# Fitting an antibody to an aromatic patch on an R3H domain protein

This site on a bacterial R3H domain-containing protein poses a mixed chemical problem: exposed aromatic rings lie among charged side chains and open loop backbone. A binder has to cover the greasy surface without stranding polar groups away from water. All structures and binding outcomes here come from prediction rather than experiment.

Target: MEEKVTKTAEEILVKILTLLGLEFKIESVPKEDCGKEWIEFQITTPEPGFIIGYHGQTLRDLEFLVNLAVFRKIGQWARIVLNVGEYQERRENFLKTLALKTAEKAKFLKEPIALSPMPGKERRIVHLALQEDSAVKTESAGEGEKRKVVIYPNNSSLPTN

Starting antibody Fv: VH: QVQLVQSGAEVKKPGASVKVSCKASGYTFTDYNINWMRQAPGQGLEWMGWINPKYGTTTYADKFQGRVTFTLDTSISTAYMELSRLRSDDTAVYYCARLDLQLIYMAYWGQGTLVTVSS VL: DVVMTQSPLSLPVTLGQPASISCRSSQSDDREWWSLFLHWYLQKPGQSPQLLIYLLSNRYSGVPDRFSGSGSGTDFTLKISRVEAEDVGVYYCMQFFENAFTFGQGTKLEIK

A model of the two together, with the target as the first chain:
């Protein structure tokens, strides 16, 4: 069954990328983390920005379409994740760095700082990056595509004497 | 013309198992998933999971994982739901329904099977 | 873990008057395409559920045009422009998210 899902997803992805006029190579890797399984497709192309789009929006939409097309063909919702080059890894590292830097800025300025809106998975990365920093608090705010993380410095004033 | 006909009402004691059948006709049985739902008296609908007749693969809702099993007999176009270790709060009407894979909805439902669990 | 919350749970309506039923999803994914997989069912007394509206706003075959659906994000609405006696029953919203369906609690529509 997993082999059939992977082959079907590959055929769909190849067809879409070919129709887009792209040069590409793809390979699939089964993945598991915390009891959750997925199939990751690594896409290599001379024009990765075309597939990624603004803030990864095109990549996320392509990923959804592939999952939907596989479901319609097989009757099973397989978790297909698309990655272009090392985009996912670079994005995660960028978000961790951004969270840490923004937290230091918020502490220095003693005012909350909001990050740009981002998907729930990415907001979790920011929350986790700061969870052990007792001098800040993070909250998600906003709705839908405008939902973002706000980093609050600890405003408590402790007496020095 | 599409029809799903379920087995008759059952009375069971706590700790027993029940197996409800759903016989399909009027379409190609292997082309559509069969969903299972239940409805306790005076309460709402609850999705239990589905089975794909072409591949035999199953998905179970988390609440029922480990207690429910979906099976098939494709030779008679019939799906089965078996619920084990029955409790009094499993008293409900159980429904099967055909999943449209293109639009991801259920337009054709069985008539329902009342399962009563009492001591 | 999707929870669908309907309002009201009981809806008495005078014949010929409009009715409106709300459904809210606990799923707050910023990818709005999941909101498309929202459907409405009517369960008439003593019957199996019947599909009314699929994919937010499309009437299923044979459903009168007095029924309409709308919504976006996490908020969805079923409207009946003029309630008729045959509309009595319990209305359910249902959302598909990834690998699961979730029903709302139901809204019982009754004629005053």

Numbering is sequential along each chain, and antibody residues are marked heavy or light. Initially, the heavy chain covers the target's helical Phe71 and the loop at Gly75, while the light chain reaches Phe64, Phe71 and Trp77. Each step mutates the reference, the best design so far, and only improvements are carried forward.

## Step 1: light Phe96Ile

Light Phe96Ile, in CDR-L3, is predicted to be very harmful. The original ring lies against target Phe71 and Trp77, and the mutant has no reliable pose. A smaller, branched side chain probably cannot replace that aromatic packing.

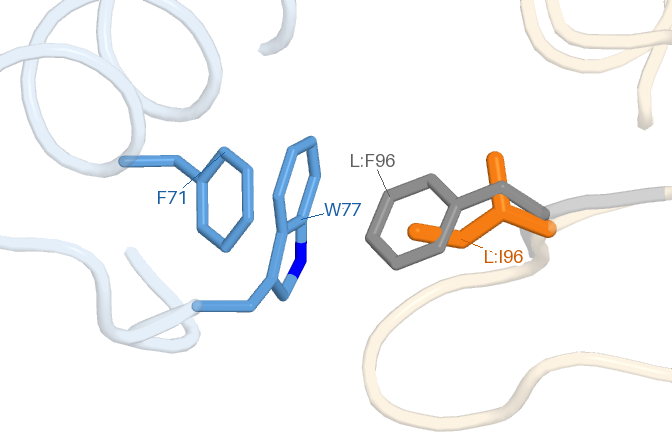
Light Phe96Ile on the earlier pose, with the old side chain gray, the new one orange, and target Phe71 and Trp77 blue. Dashes in these pictures mark polar contacts in a single prediction; the text goes by what most predictions agree on, which may be fewer bonds.

## Step 2: heavy Asn33Trp

Heavy Asn33Trp, in CDR-H1, is predicted to diminish binding sharply. Asparagine hydrogen-bonds to the backbone of target Gly75. With tryptophan the antibody cannot be placed confidently, suggesting that an indole is too bulky here.

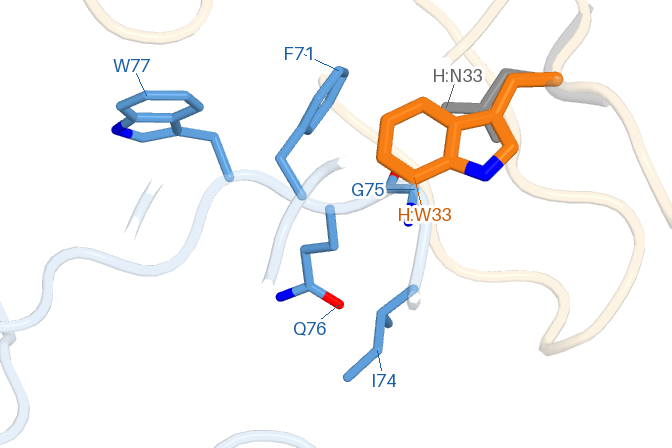
Heavy Asn33Trp on the earlier pose, near target Phe71, Gly75 and Trp77.

## Step 3: light Asp30Ala

Light Asp30Ala, in CDR-L1, is predicted to be harmless, though without gain. Its contact with target Pro119 disappears, as does heavy Gln102's packing against target Arg72. Neither seems essential, and the reference stands.

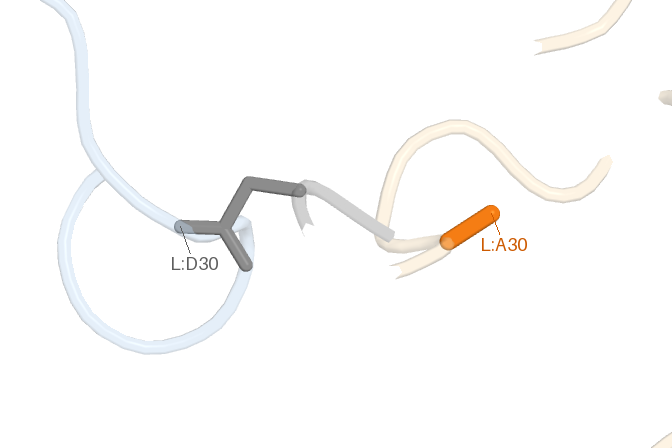
Light Asp30Ala on the new pose, with no target residue close enough to draw.

## Step 4: heavy Leu101Val and Ile104Phe

For heavy Leu101Val with Ile104Phe, the predicted effect is strongly negative. Both original CDR-H3 residues touch target Phe71, the leucine also meeting Gly75, and no dependable pose survives. Valine may leave a gap, or phenylalanine may crowd the target's ring.

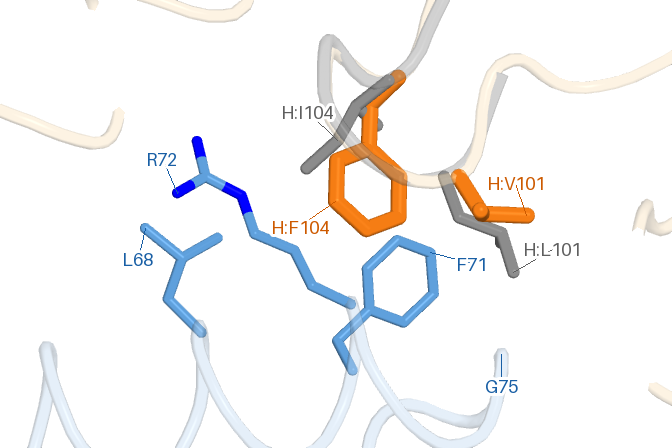
Heavy Leu101Val and Ile104Phe on the earlier pose, with target Leu68, Phe71, Arg72 and Gly75.

## Step 5: heavy Asn33Phe

Heavy Asn33Phe is predicted to be harmful. Packing replaces the hydrogen bond to target Gly75, and the antibody shifts. Heavy Ile104 gains target Trp77, and light Trp33 gains target Glu63 and Asn67. However, heavy Asn52 loses its bond to target Ile74, and heavy Tyr55 leaves target Met1 and Lys4. The new packing apparently cannot repay those losses.

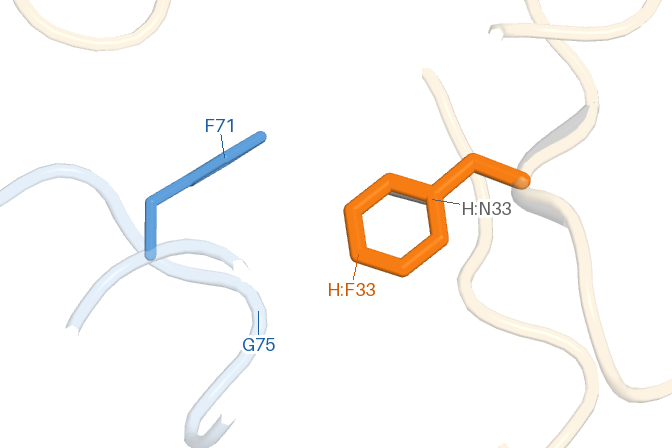
Heavy Asn33Phe on the new pose, beside target Phe71 and Gly75.

## Step 6: heavy Tyr55Ser and Leu99Lys

Combining heavy Tyr55Ser and Leu99Lys is predicted to diminish binding. The CDR-H2 tyrosine rests on target Met1, Lys4 and Ile74, while the CDR-H3 leucine only grazes target Phe71. The pose becomes uncertain, perhaps through lost packing or a charge placed near hydrophobic surface.

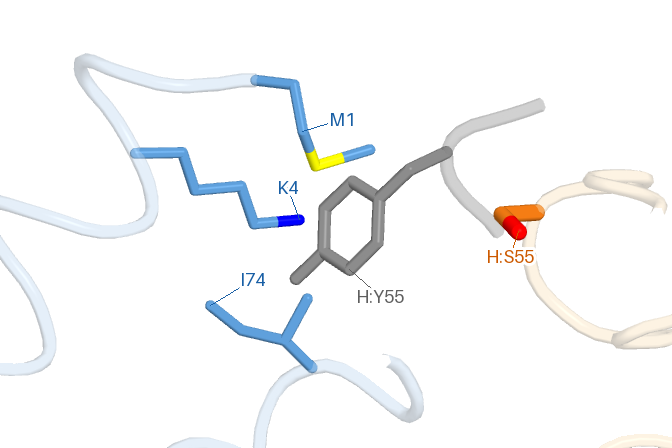
Heavy Tyr55Ser with target Met1, Lys4 and Ile74.

## Step 7: heavy Asn52Ser

Heavy Asn52Ser, in CDR-H2, is predicted to be harmless but no better, so it is not kept. The hydrogen bond to target Ile74's backbone goes, and the pose adjusts. Light Asp29 forms a salt bridge with target Arg79, while light Trp33 and Phe37 pick up target Glu63 and Trp77 respectively, which may compensate.

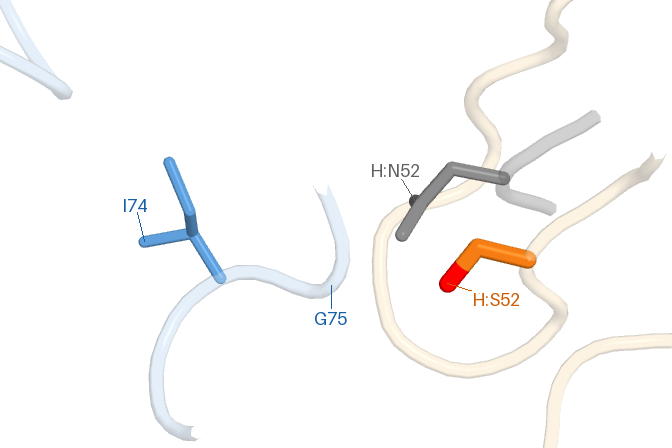
Heavy Asn52Ser beside target Ile74 and Gly75.

## Step 8: heavy Leu101Ile and light Trp34Asp

The predicted effect of heavy Leu101Ile with light Trp34Asp is negative. The leucine meets target Phe71 and Gly75, and the CDR-L1 tryptophan covers target Phe64 and Trp77. The mutant finds no convincing orientation. A carboxylate should suit those rings poorly, although isoleucine's branching could also contribute.

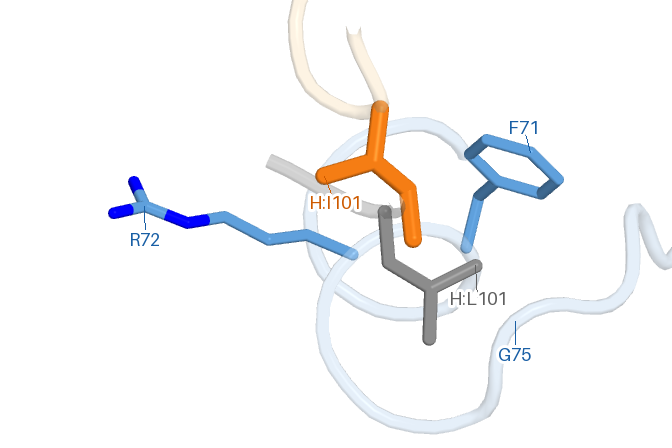
Heavy Leu101Ile with target Phe71, Arg72 and Gly75.

## Step 9: heavy Ile104Leu

Heavy Ile104Leu is predicted to be very harmful. Isoleucine sits against target Phe71, and its isomer yields no trustworthy pose. Since size and hydrophobicity hardly change, this position probably selects for shape.

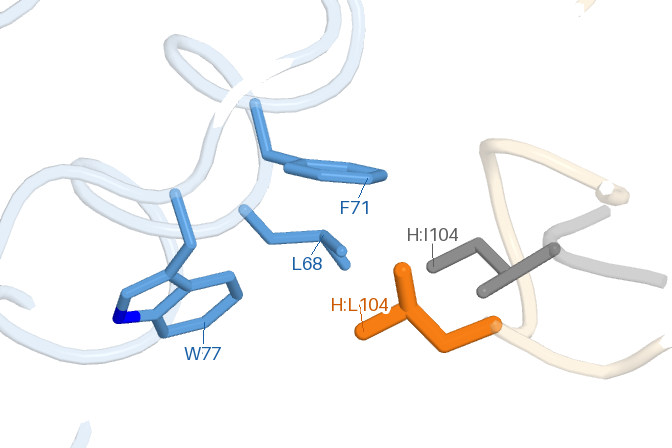
Heavy Ile104Leu among target Leu68, Phe71 and Trp77.

## Step 10: light Asp30Tyr and Trp33Ala

For light Asp30Tyr with Trp33Ala, the predicted effect is neutral, and the reference stays. Tyrosine loses aspartate's contact with target Pro119. Where tryptophan spans target Arg60 and Phe64, alanine retains only Phe64. This stretch of CDR-L1 seems fairly tolerant in the current reference.

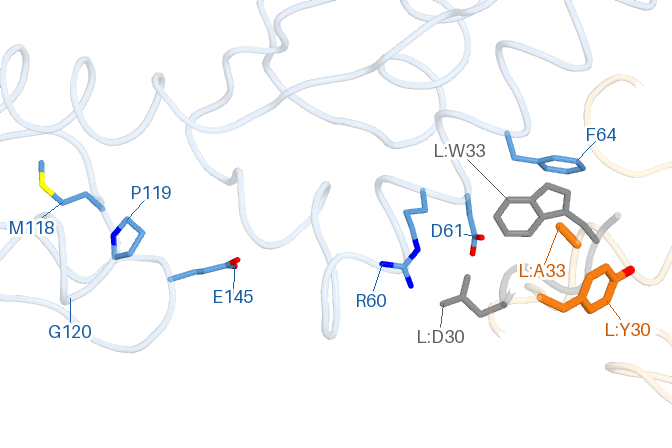
Light Asp30Tyr and Trp33Ala near target Arg60, Phe64 and Pro119.

## Step 11: heavy Gly56Arg

Heavy Gly56Arg, in CDR-H2, is predicted to boost binding and gives a new reference. Neither glycine nor arginine touches the target consistently, so direct contacts do not explain the gain.

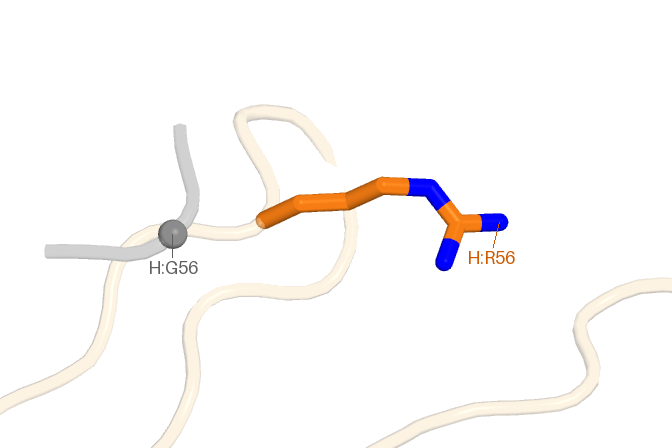
Heavy Gly56Arg, with no target residue near enough to show.

## Step 12: heavy Leu101Ile and light Trp33Leu

Pairing heavy Leu101Ile with light Trp33Leu is predicted to diminish binding greatly. Isoleucine preserves the contacts with target Phe71 and Gly75. Light Trp33 covers target Glu63, Phe64 and Trp77 in this reference, whereas its replacement reaches only Phe64. Heavy Thr59 also loses a hydrogen bond to target Gln76. Because alanine is tolerated at light position 33 in step 10, the indole may matter more now, or the isoleucine may be responsible.

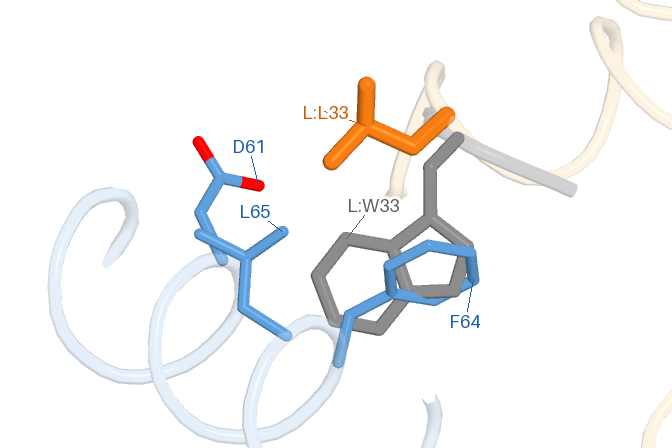
Light Trp33Leu on the new pose, with target Asp61, Phe64 and Leu65.

## Step 13: light Trp34Glu and Glu98Leu

Light Trp34Glu with Glu98Leu is predicted to be severely harmful. The tryptophan leans on target Trp77, and the CDR-L3 glutamate forms a salt bridge with target Arg79. No settled pose remains, plausibly because a charge now faces the ring and a hydrocarbon faces the charge.

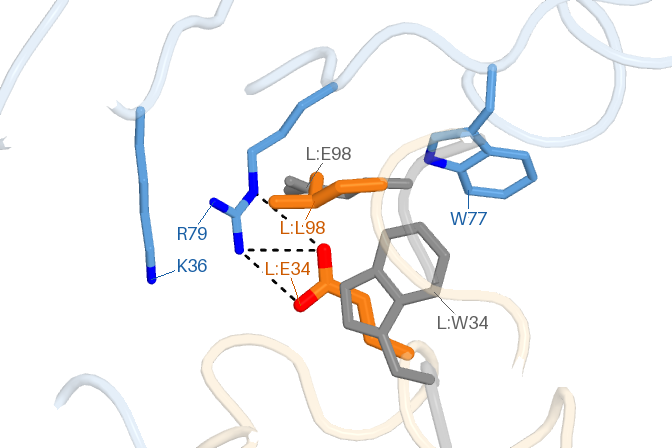
Light Trp34Glu and Glu98Leu with target Lys36, Trp77 and Arg79.

## Step 14: heavy Asn33His and light Ala100Ser

Heavy Asn33His with light Ala100Ser is predicted to be helpful, and both enter the reference. Histidine keeps the hydrogen bond to target Gly75's backbone and adds packing there. It is smaller than tryptophan and, unlike phenylalanine, can donate that bond, which may explain the contrast. Light position 100, in CDR-L3, makes no persistent target contact either way, but an indirect contribution remains possible.

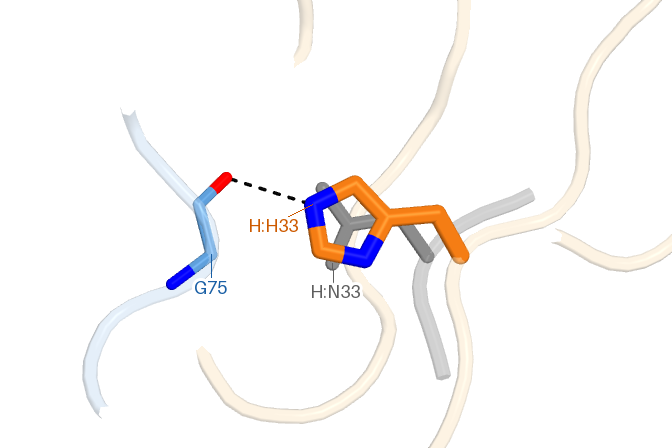
Heavy Asn33His beside target Gly75.

## Step 15: heavy Tyr55Glu and light Glu98Tyr

For heavy Tyr55Glu with light Glu98Tyr, the predicted effect is positive, and both are kept. The heavy mutation exchanges packing on target Lys4 and Ile74 for a salt bridge to Lys4. The light mutation gives up its salt bridge to target Arg79, but tyrosine hydrogen-bonds to that arginine and lies against both it and target Trp77. Either exchange could supply the gain.

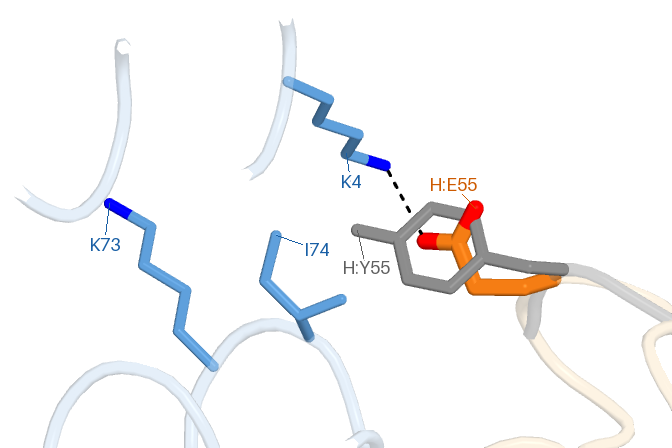
Heavy Tyr55Glu with target Lys4, Lys73 and Ile74.

## Step 16: light Asp29Lys and Asn99Val

Light Asp29Lys with Asn99Val is predicted to diminish binding steeply. The CDR-L1 aspartate only brushes target Arg79, while the CDR-L3 asparagine nestles against target Gln76 and Trp77 and hydrogen-bonds to the latter's backbone. The mutant's placement is unreliable. Valine's side chain cannot make that bond, and lysine may repel the arginine.

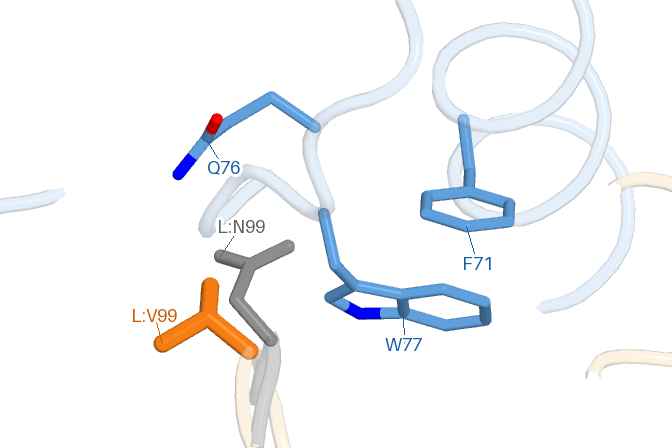
Light Asn99Val on the earlier pose, with target Phe71, Gln76 and Trp77.

## Step 17: heavy Trp50Ser and light Asn99Asp

The predicted effect of heavy Trp50Ser with light Asn99Asp is strongly negative, and no clear pose emerges. Serine removes the CDR-H2 indole that abuts target Phe71. Aspartate keeps asparagine's shape but lacks its donor group, which may break the bond to target Trp77's backbone. Their effects cannot be separated.

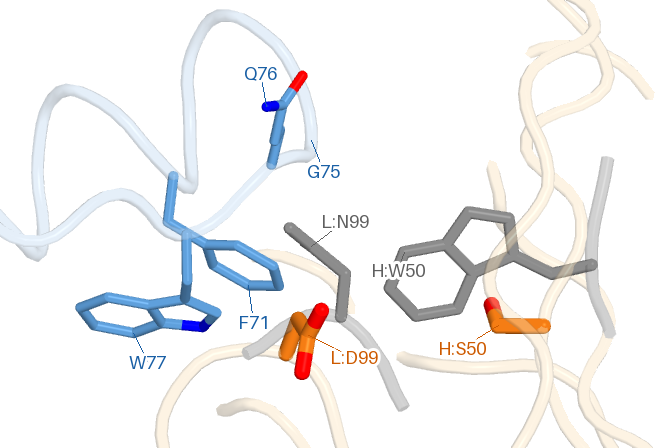
Heavy Trp50Ser and light Asn99Asp with target Phe71, Gly75, Gln76 and Trp77.

## The resulting design

The best design comes from step 15 and is predicted to bind far better than the start. It carries heavy Asn33His, Tyr55Glu and Gly56Arg, with light Glu98Tyr and Ala100Ser.

Final sequence: VH: QVQLVQSGAEVKKPGASVKVSCKASGYTFTDYHINWMRQAPGQGLEWMGWINPKERTTTYADKFQGRVTFTLDTSISTAYMELSRLRSDDTAVYYCARLDLQLIYMAYWGQGTLVTVSS VL: DVVMTQSPLSLPVTLGQPASISCRSSQSDDREWWSLFLHWYLQKPGQSPQLLIYLLSNRYSGVPDRFSGSGSGTDFTLKISRVEAEDVGVYYCMQFFYNSFTFGQGTKLEIK

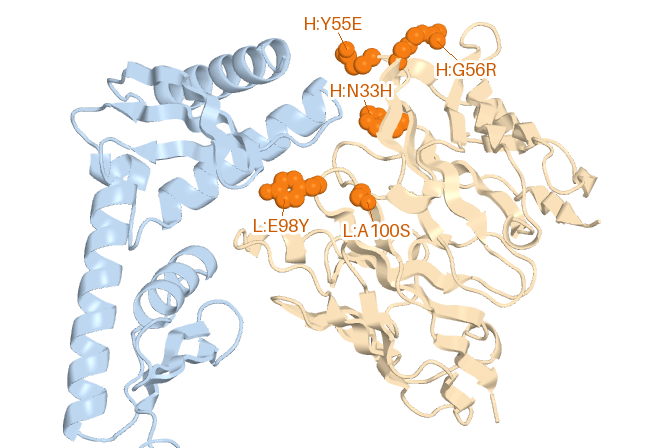
The final complex, with the target pale blue, the antibody pale orange and the mutated side chains as orange spheres.

## What this target wants

The predictions favor a closely fitted hydrophobic surface around target Phe71 and Trp77, built from heavy Trp50, Leu101 and Ile104 and light Trp34 and Phe96. Single mutations make the clearest case for the ring at light 96 and the isoleucine at heavy 104. Light Trp33 and Phe37 extend the aromatic cover to target Phe64.

Along the target loop, they favor compact hydrogen-bond donors: histidine at heavy 33 and asparagine at light 99. At the rim, they favor heavy Glu55 facing target Lys4 together with light Tyr98 against target Arg79. Heavy Arg56 is also preferred, for reasons the contacts leave open.

They argue against oversized or nonpolar rings at heavy 33 and against reshaping the hydrophobic core, even conservatively. From paired mutations only, they also disfavor acids at light 34, beta-branching at heavy 101 and loss of the amide at light 99.